# A nanobody against a RelE/ParE family toxin

The target is a type II toxin-antitoxin system RelE/ParE family toxin from Micrococcaceae.

Target sequence: MSGYTPLLTEAALRALAGLSPRTAGPLLAFVCGSLAGDPRHRSHQLRGELADCRSARRGDYRVLIVLDEESRTMSVADISPRTTVYRTSQRCG

Starting nanobody, numbered sequentially along the chain: DVQLVESGGGLVQPGGSLRLSCAASGRISIISVMGWFRQAPGKAREFVVAIVGEALIYDAVSLEGRFTISRDNAKNTVYLQINSLRPEDTAVYYCASWALSSLGSGDKESGAAYWGQGTLVTVSS

Here is the predicted structure of the unmutated complex.
């Protein structure tokens, strides 16, 4: 029982929907597979005001997640190009 | 072409549970989205939940976590587990499918490419 149930926020859904199938497929496989299976190993905690989020890399993309240990869920808060600079106002919402 | 066939509806008591199934045939890719709507008597059809890829869940916030979707990719089948059933859950439940691009870009009902015929769930004592 080491895995987490992956949940999709509306923001992350819109980001996925804007990607080509060739790009989206591997990201979905990563999110549902290795990331959800062991997110603490597969991601790192962000610093400062984004400390509630963890970041995982897959290719040229970054996946932001929030873990809830009580429910064992992994909420996908954002999917964006790896070069995206996050601001406090964009944190998880 | 894709065909969607729901099953598992029926009459249940309040507080009970029910599992609906939606079997898909035809061309289904891993990036296809499958999910559920419901339509209560006299009401507009409303989105319930969808599953993206193998396990990524997108649900309606108003359902209080009582609805759980899962997918068996080997059987091209999606399940909707409905727990703690209430009389207001009485509805025809429809399976639907989308391309991923269609789900994220607009009205979820008009964006759905394929629909099942529906399965009736009645919750009464």
């Amino acid at each position: 029982m080491s895995g987490y149930t992956p949940l999709l926020t509306e923001a992350a859904l819109r980001a996925l929907a804007g990607l080509s199938p060739r790009t989206a497929g591997p990201l979905l496989a990563f999110v549902c597979g290795s990331l959800a299976g062991d997110p603490r190993h597969r991601s790192h905690q962000l610093r400062g005001e984004l400390a509630d989020c963890r970041s995982a890399r897959r290719g040229d993309y970054r996946v932001l997640i929030v873990l809830d240990e009580e429910s064992r869920t992994m909420s996908v808060a954002d999917i964006s190009p790896r070069t995206t600079v996050y601001r406090t106002s964009q944190r998880c919402g | 072409d894709v065909q969607l066939v729901e099953s598992g509806g029926g009459l249940v008591q309040p507080g009970g549970s029910l599992r609906l199934s939606c079997a898909a045939s035809g061309r289904i890719s891993i990036i296809s989205v499958m999910g559920w709507f419901r339509q209560a008597p006299g009401k507009a059809r409303e989105f319930v939940v969808a599953i993206v890829g193998e396990a990524l869940i997108y649900d309606a916030v108003s359902l209080e976590g009582r609805f759980t979707i899962s997918r068996d990719n080997a059987k091209n089948t999606v399940y909707l587990q409905i727990n703690s059933l209430r009389p207001e859950d009485t509805a025809v439940y429809y399976c639907a499918s989308w391309a991923l691009s269609s789900l994220g870009s607009g009205d979820k009902e008009s964006g759905a490419a394929y629909w099942g015929q529906g399965t009736l769930v009645t919750v009464s004592s």

Every structure and change in binding described here is a prediction, not a measurement.

## CDR2 and CDR3 at the Leu13 helix

Q: The binder's Tyr58, in CDR2, lies against the target's Leu8, Thr9, Glu10 and Leu13. What does Y58F do?

A: Predicted affinity falls sharply, and the mutant has no reliable modelled position. Only a hydroxyl is removed, and the contacts don't explain so large an effect.

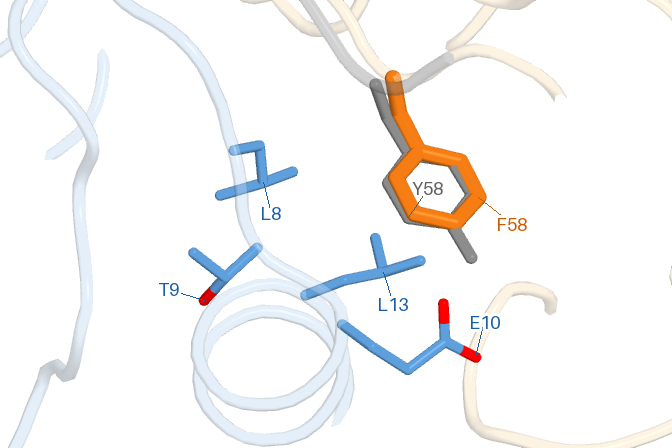
Y58F beside target Leu8, Thr9, Glu10 and Leu13, with the old side chain gray, the new one orange and target residues blue. In every panel, a dashed line is a polar contact in that particular model; the text follows the consensus of the predictions, so the two can differ.

Q: Leu100 in CDR3 rests on the target's Leu16. How does L100I compare?

A: It underperforms in silico. Ile100 still reaches Leu16, so branching closer to the backbone may simply fit less well.

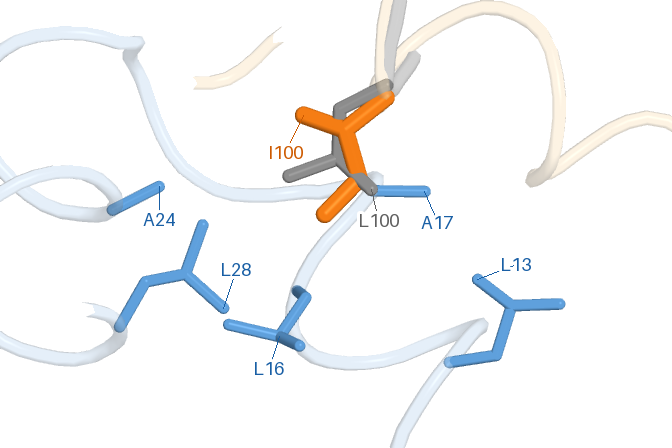
L100I with target Leu13, Leu16 and Ala17.

Q: The binder's Ala55 meets target Pro6 and Cys32, its Ser101 grazes Ala17, and its Gly104 brushes Leu13, Arg14 and Ala17. What follows from A55V, S101I and G104Y?

A: Predicted binding is greatly reduced, with no dependable placement. Each mutation adds bulk, so crowding is plausible, though this mutant cannot say where.

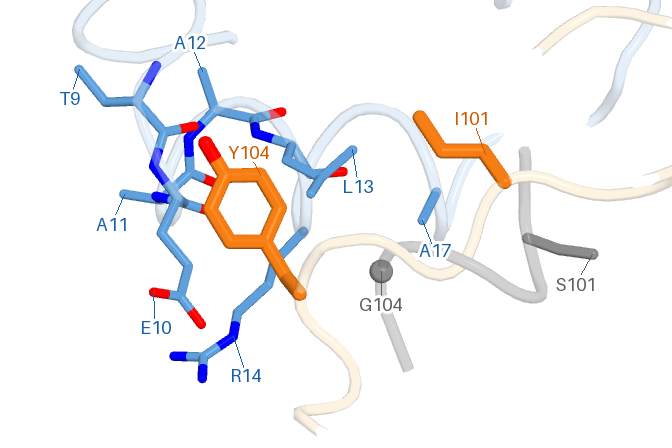
G104Y and S101I near target Leu13, Arg14 and Ala17.

Q: Lys108 in CDR3 makes only light contact with the target's Glu10. What about K108Q?

A: The mutation is computed to be strongly unfavorable, and the complex becomes uncertain. Glutamine gives up a positive charge near an acid without adding much hydrophobic surface, which may be the cost.

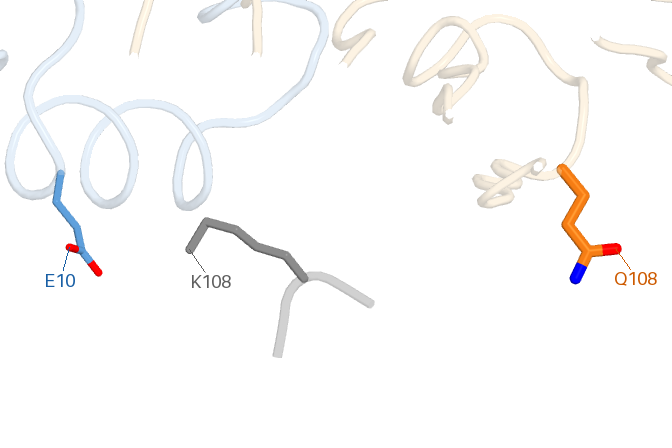
K108Q with target Glu10.

Q: Leu56 in CDR2 nestles against target Pro6, Leu7, Leu8 and Val31. How does L56W fare alongside S101F and G104L, where the binder skims the helix around Ala17?

A: Predicted affinity is far lower, and no clear arrangement emerges. The larger side chains may not fit, but their effects cannot be separated.

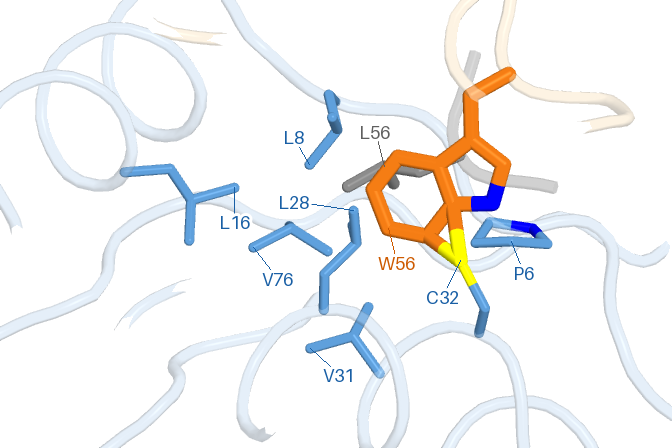
L56W among target Pro6, Leu8, Leu28 and Val31.

Q: What does S101I do alone, at that glancing contact with the target's Ala17?

A: It underperforms badly in silico and cannot be placed reliably. This mutation could therefore account for the earlier triple mutant containing it. Position 101 probably has little room.

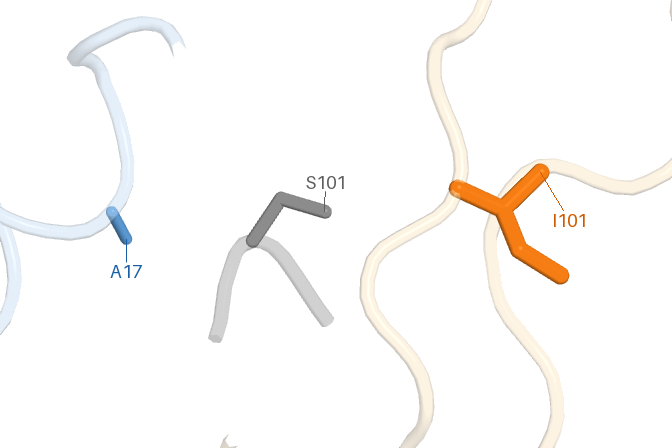
S101I with target Ala17.

Q: And what about S101A, at the same contact?

A: Predicted affinity rises, and this mutant becomes the parent. Ala101 touches Ala17 just as lightly. A small, nonpolar side chain may suit a spot facing the target's methyl group.

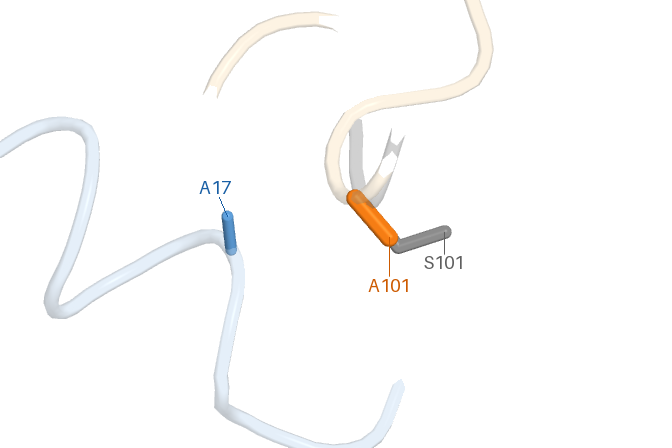
S101A with target Ala17.

## CDR2 along the target's strand, and the flanking loops

Q: In this parent, Tyr58 contacts target Leu8 and Leu13 and hydrogen-bonds to Glu10, while Lys108 forms a salt bridge with Glu10. Leu56 sits by the target's strand. What comes of L56F, Y58V and K108Y?

A: Predicted binding drops steeply, leaving no trustworthy model of the complex. An aromatic ring at 56 might crowd the strand, but no single cause is isolated.

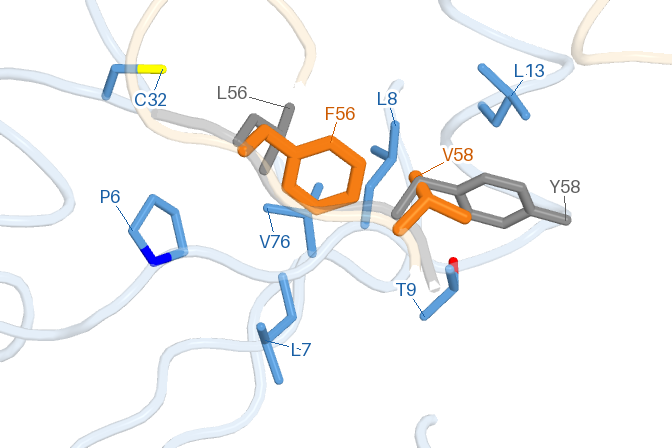
L56F and Y58V near target Pro6, Leu7, Leu8 and Leu13.

Q: Val52 in CDR2 leans on the target's Leu28. How does V52I perform?

A: It is computed to be highly unfavorable, with the binder's position unresolved. Isoleucine adds just one carbon, suggesting that this hydrophobic contact is already snug.

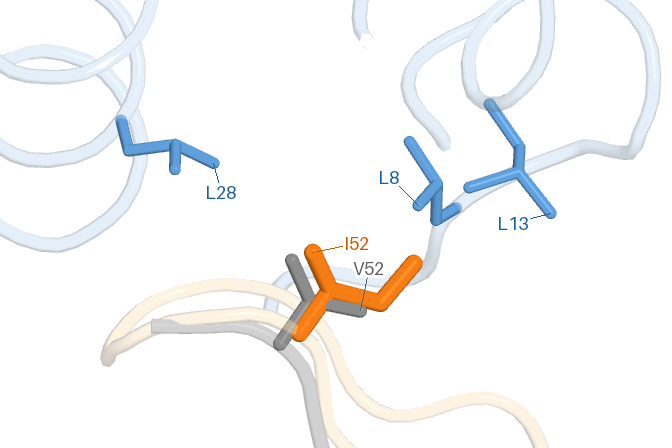
V52I with target Leu8, Leu13 and Leu28.

Q: Ile31 in CDR1 covers the target's Pro21, while Tyr58 and Lys108 both engage its Glu10. What happens with I31N, Y58N and K108H?

A: Predicted affinity is much lower, and no convincing complex forms. A polar amide may be a poor partner for proline's ring, although the other mutations could matter as much.

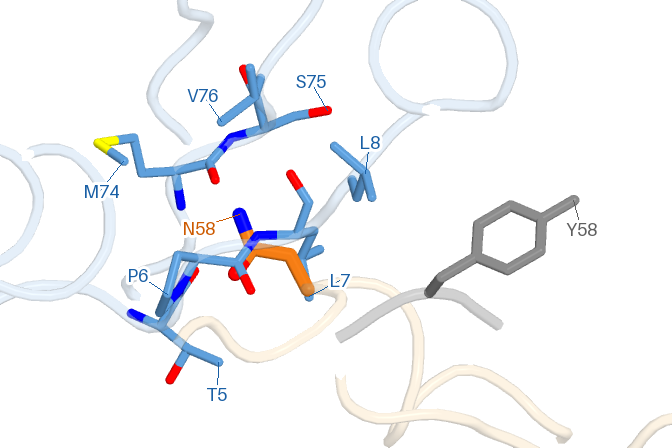
Y58N near target Pro6, Leu7 and Leu8.

Q: What does Y58T do alone, replacing the ring that contacts target Leu8, Glu10 and Leu13?

A: It outperforms the parent in silico and is carried forward. Thr58 has no steady target contact, but its neighbors rearrange. The binder's Glu54 gains Cys32, its Ala55 trades Cys32 for Leu8, and its Leu56 gains Thr5 while losing packing against Pro6 and Leu8. Removing the ring may let CDR2 settle differently along the strand.

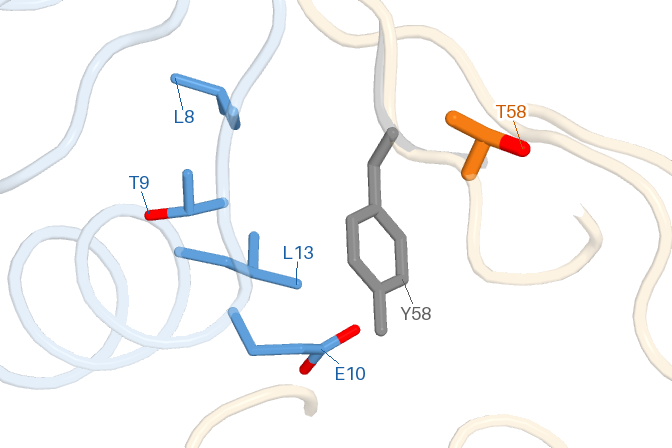
Y58T with target Leu8, Thr9, Glu10 and Leu13.

Q: The binder's Leu56 now touches Thr5 and Leu7, with backbone hydrogen bonds to the target's Pro6 and Leu8. Ile31 still meets Pro21, and Lys108 pairs with Glu10. What is the effect of I31L, L56I and K108Y?

A: Predicted binding is improved, giving a new parent with all three mutations. Leu31 reaches Ala24 as well as Pro21, Ile56 keeps the strand contacts, and Tyr108 exchanges the salt bridge for packing against Leu13. The binder's Leu100 also gains Ala17, and Gly106 gains a backbone hydrogen bond to Arg14.

Broader hydrophobic coverage and isoleucine's preference for strands could both help, but no mutation can take individual credit. The salt bridge, at least, appears dispensable here.

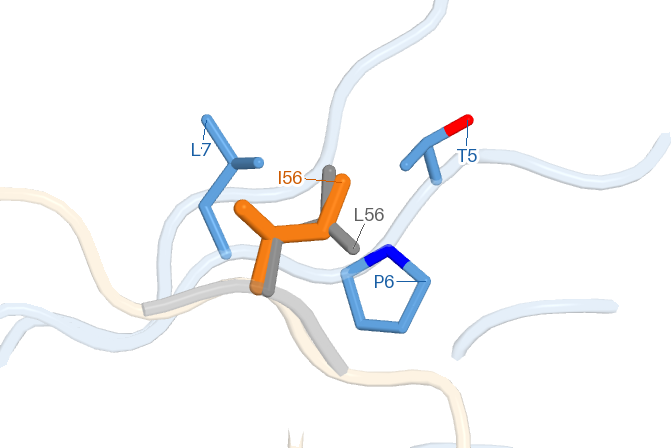
L56I with target Thr5, Pro6 and Leu7.

## The rim and the hydrophobic center

Q: The binder's Glu54 contacts Cys32, Thr58 just brushes Leu8, and Gly106 hydrogen-bonds to Arg14. How do E54G, T58R and G106L compare?

A: Predicted binding is essentially unchanged, so the parent stays. Gly54 grazes Pro6 and Cys32, Arg58 finds no stable partner, and Leu106 only skims Arg14. These positions may be tolerant, or their effects may cancel.

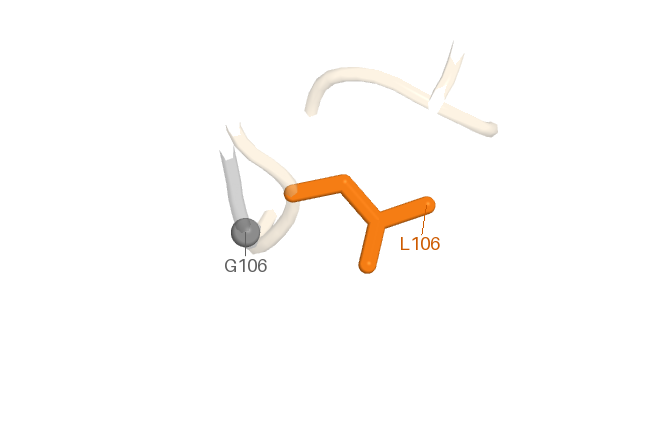
G106L, with no target residue close enough to be drawn.

Q: Leu103 in CDR3 presses against the target's Leu13 and makes a backbone hydrogen bond to Arg14. What does L103S do?

A: Predicted affinity plunges, and the binder cannot be positioned with confidence. Serine is short and polar, so the likely cost is lost hydrophobic cover over Leu13.

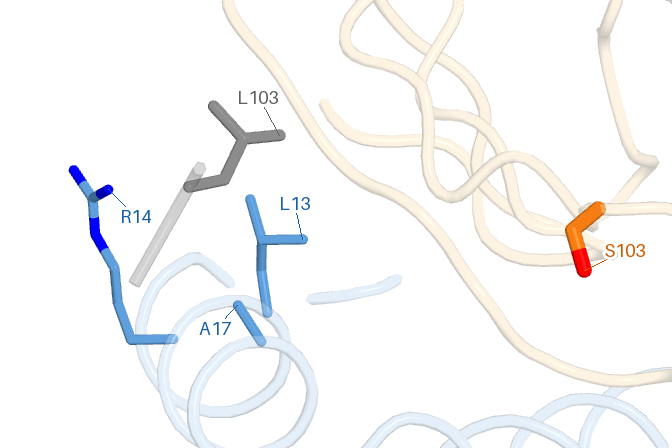
L103S with target Leu13, Arg14 and Ala17.

Q: The binder's Ala55 touches target Pro6 and Leu8, Ile57 bridges Leu8 and Leu13, and Leu100 spans Leu16 and Ala17. What about A55S, I57A and L100Y?

A: The combination is computed to be very unfavorable and yields no reliable complex. Added polarity at 55, a cavity at 57 or crowding at 100 could each contribute.

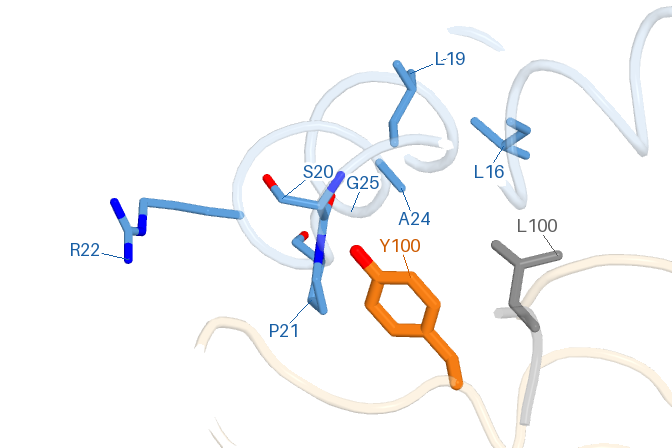
L100Y near target Leu16, Pro21 and Ala24.

Q: Ile56 pairs with the target's strand, Ala101 grazes its Ala17, and Leu103 engages its Leu13 and Arg14. What results from I56L, A101L and L103M?

A: The mutant underperforms by a wide margin in silico and is not kept. The binder shifts. Leu56 retains the strand contacts, Leu101 brushes Ala17 and Leu19, and Met103 still meets Leu13, but positions 103 and 106 lose their hydrogen bonds to Arg14. Bulk at 101 may displace CDR3, consistent with S101I, though that is not isolated here.

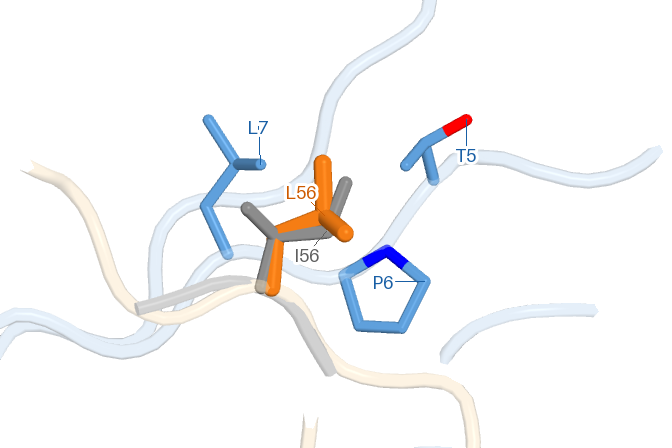
I56L with target Thr5, Pro6 and Leu7.

## The whole interface

The best design carries I31L, L56I, Y58T, S101A and K108Y. Its predicted affinity is far higher than the starting nanobody's, and its interface is confidently modelled.

Final sequence: DVQLVESGGGLVQPGGSLRLSCAASGRISILSVMGWFRQAPGKAREFVVAIVGEAIITDAVSLEGRFTISRDNAKNTVYLQINSLRPEDTAVYYCASWALASLGSGDYESGAAYWGQGTLVTVSS

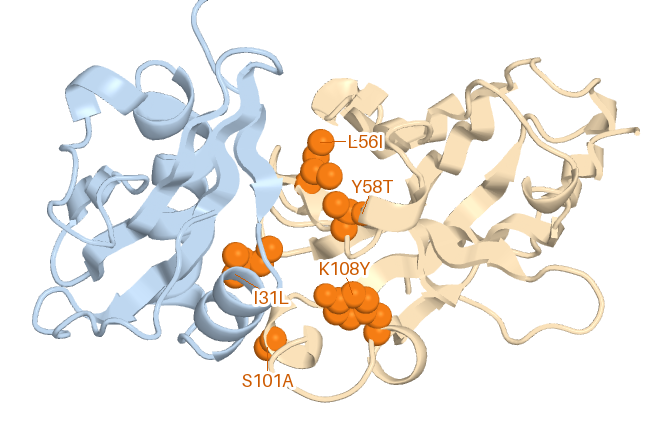
The final complex, with the target pale blue, the binder pale orange and side chains that differ from the start as orange spheres.

The predictions favor a closely fitted hydrophobic surface supported by backbone hydrogen bonds. In CDR2, Ile56 pairs with the target's Pro6 and Leu8, flanked by small Ala55 and aliphatic Ile57, while Val52 fits against Leu28. Threonine is preferred to tyrosine at 58, despite making little contact.

In CDR3, the predictions favor leucine at 100 over the target's Leu16 and Ala17, leucine at 103 over Leu13, and alanine at 101. The backbone at 103 and 106 holds Arg14. Tyr108 against Leu13 and CDR1's Leu31 against Pro21 and Ala24 extend the nonpolar surface, though their support comes only from a combined mutant.

The modelled results argue against added bulk at 52 or 101, isoleucine at 100, a small polar residue at 103, phenylalanine at 58 and glutamine at 108. Aromatic residues at 56 also look risky, although they appear only alongside other mutations.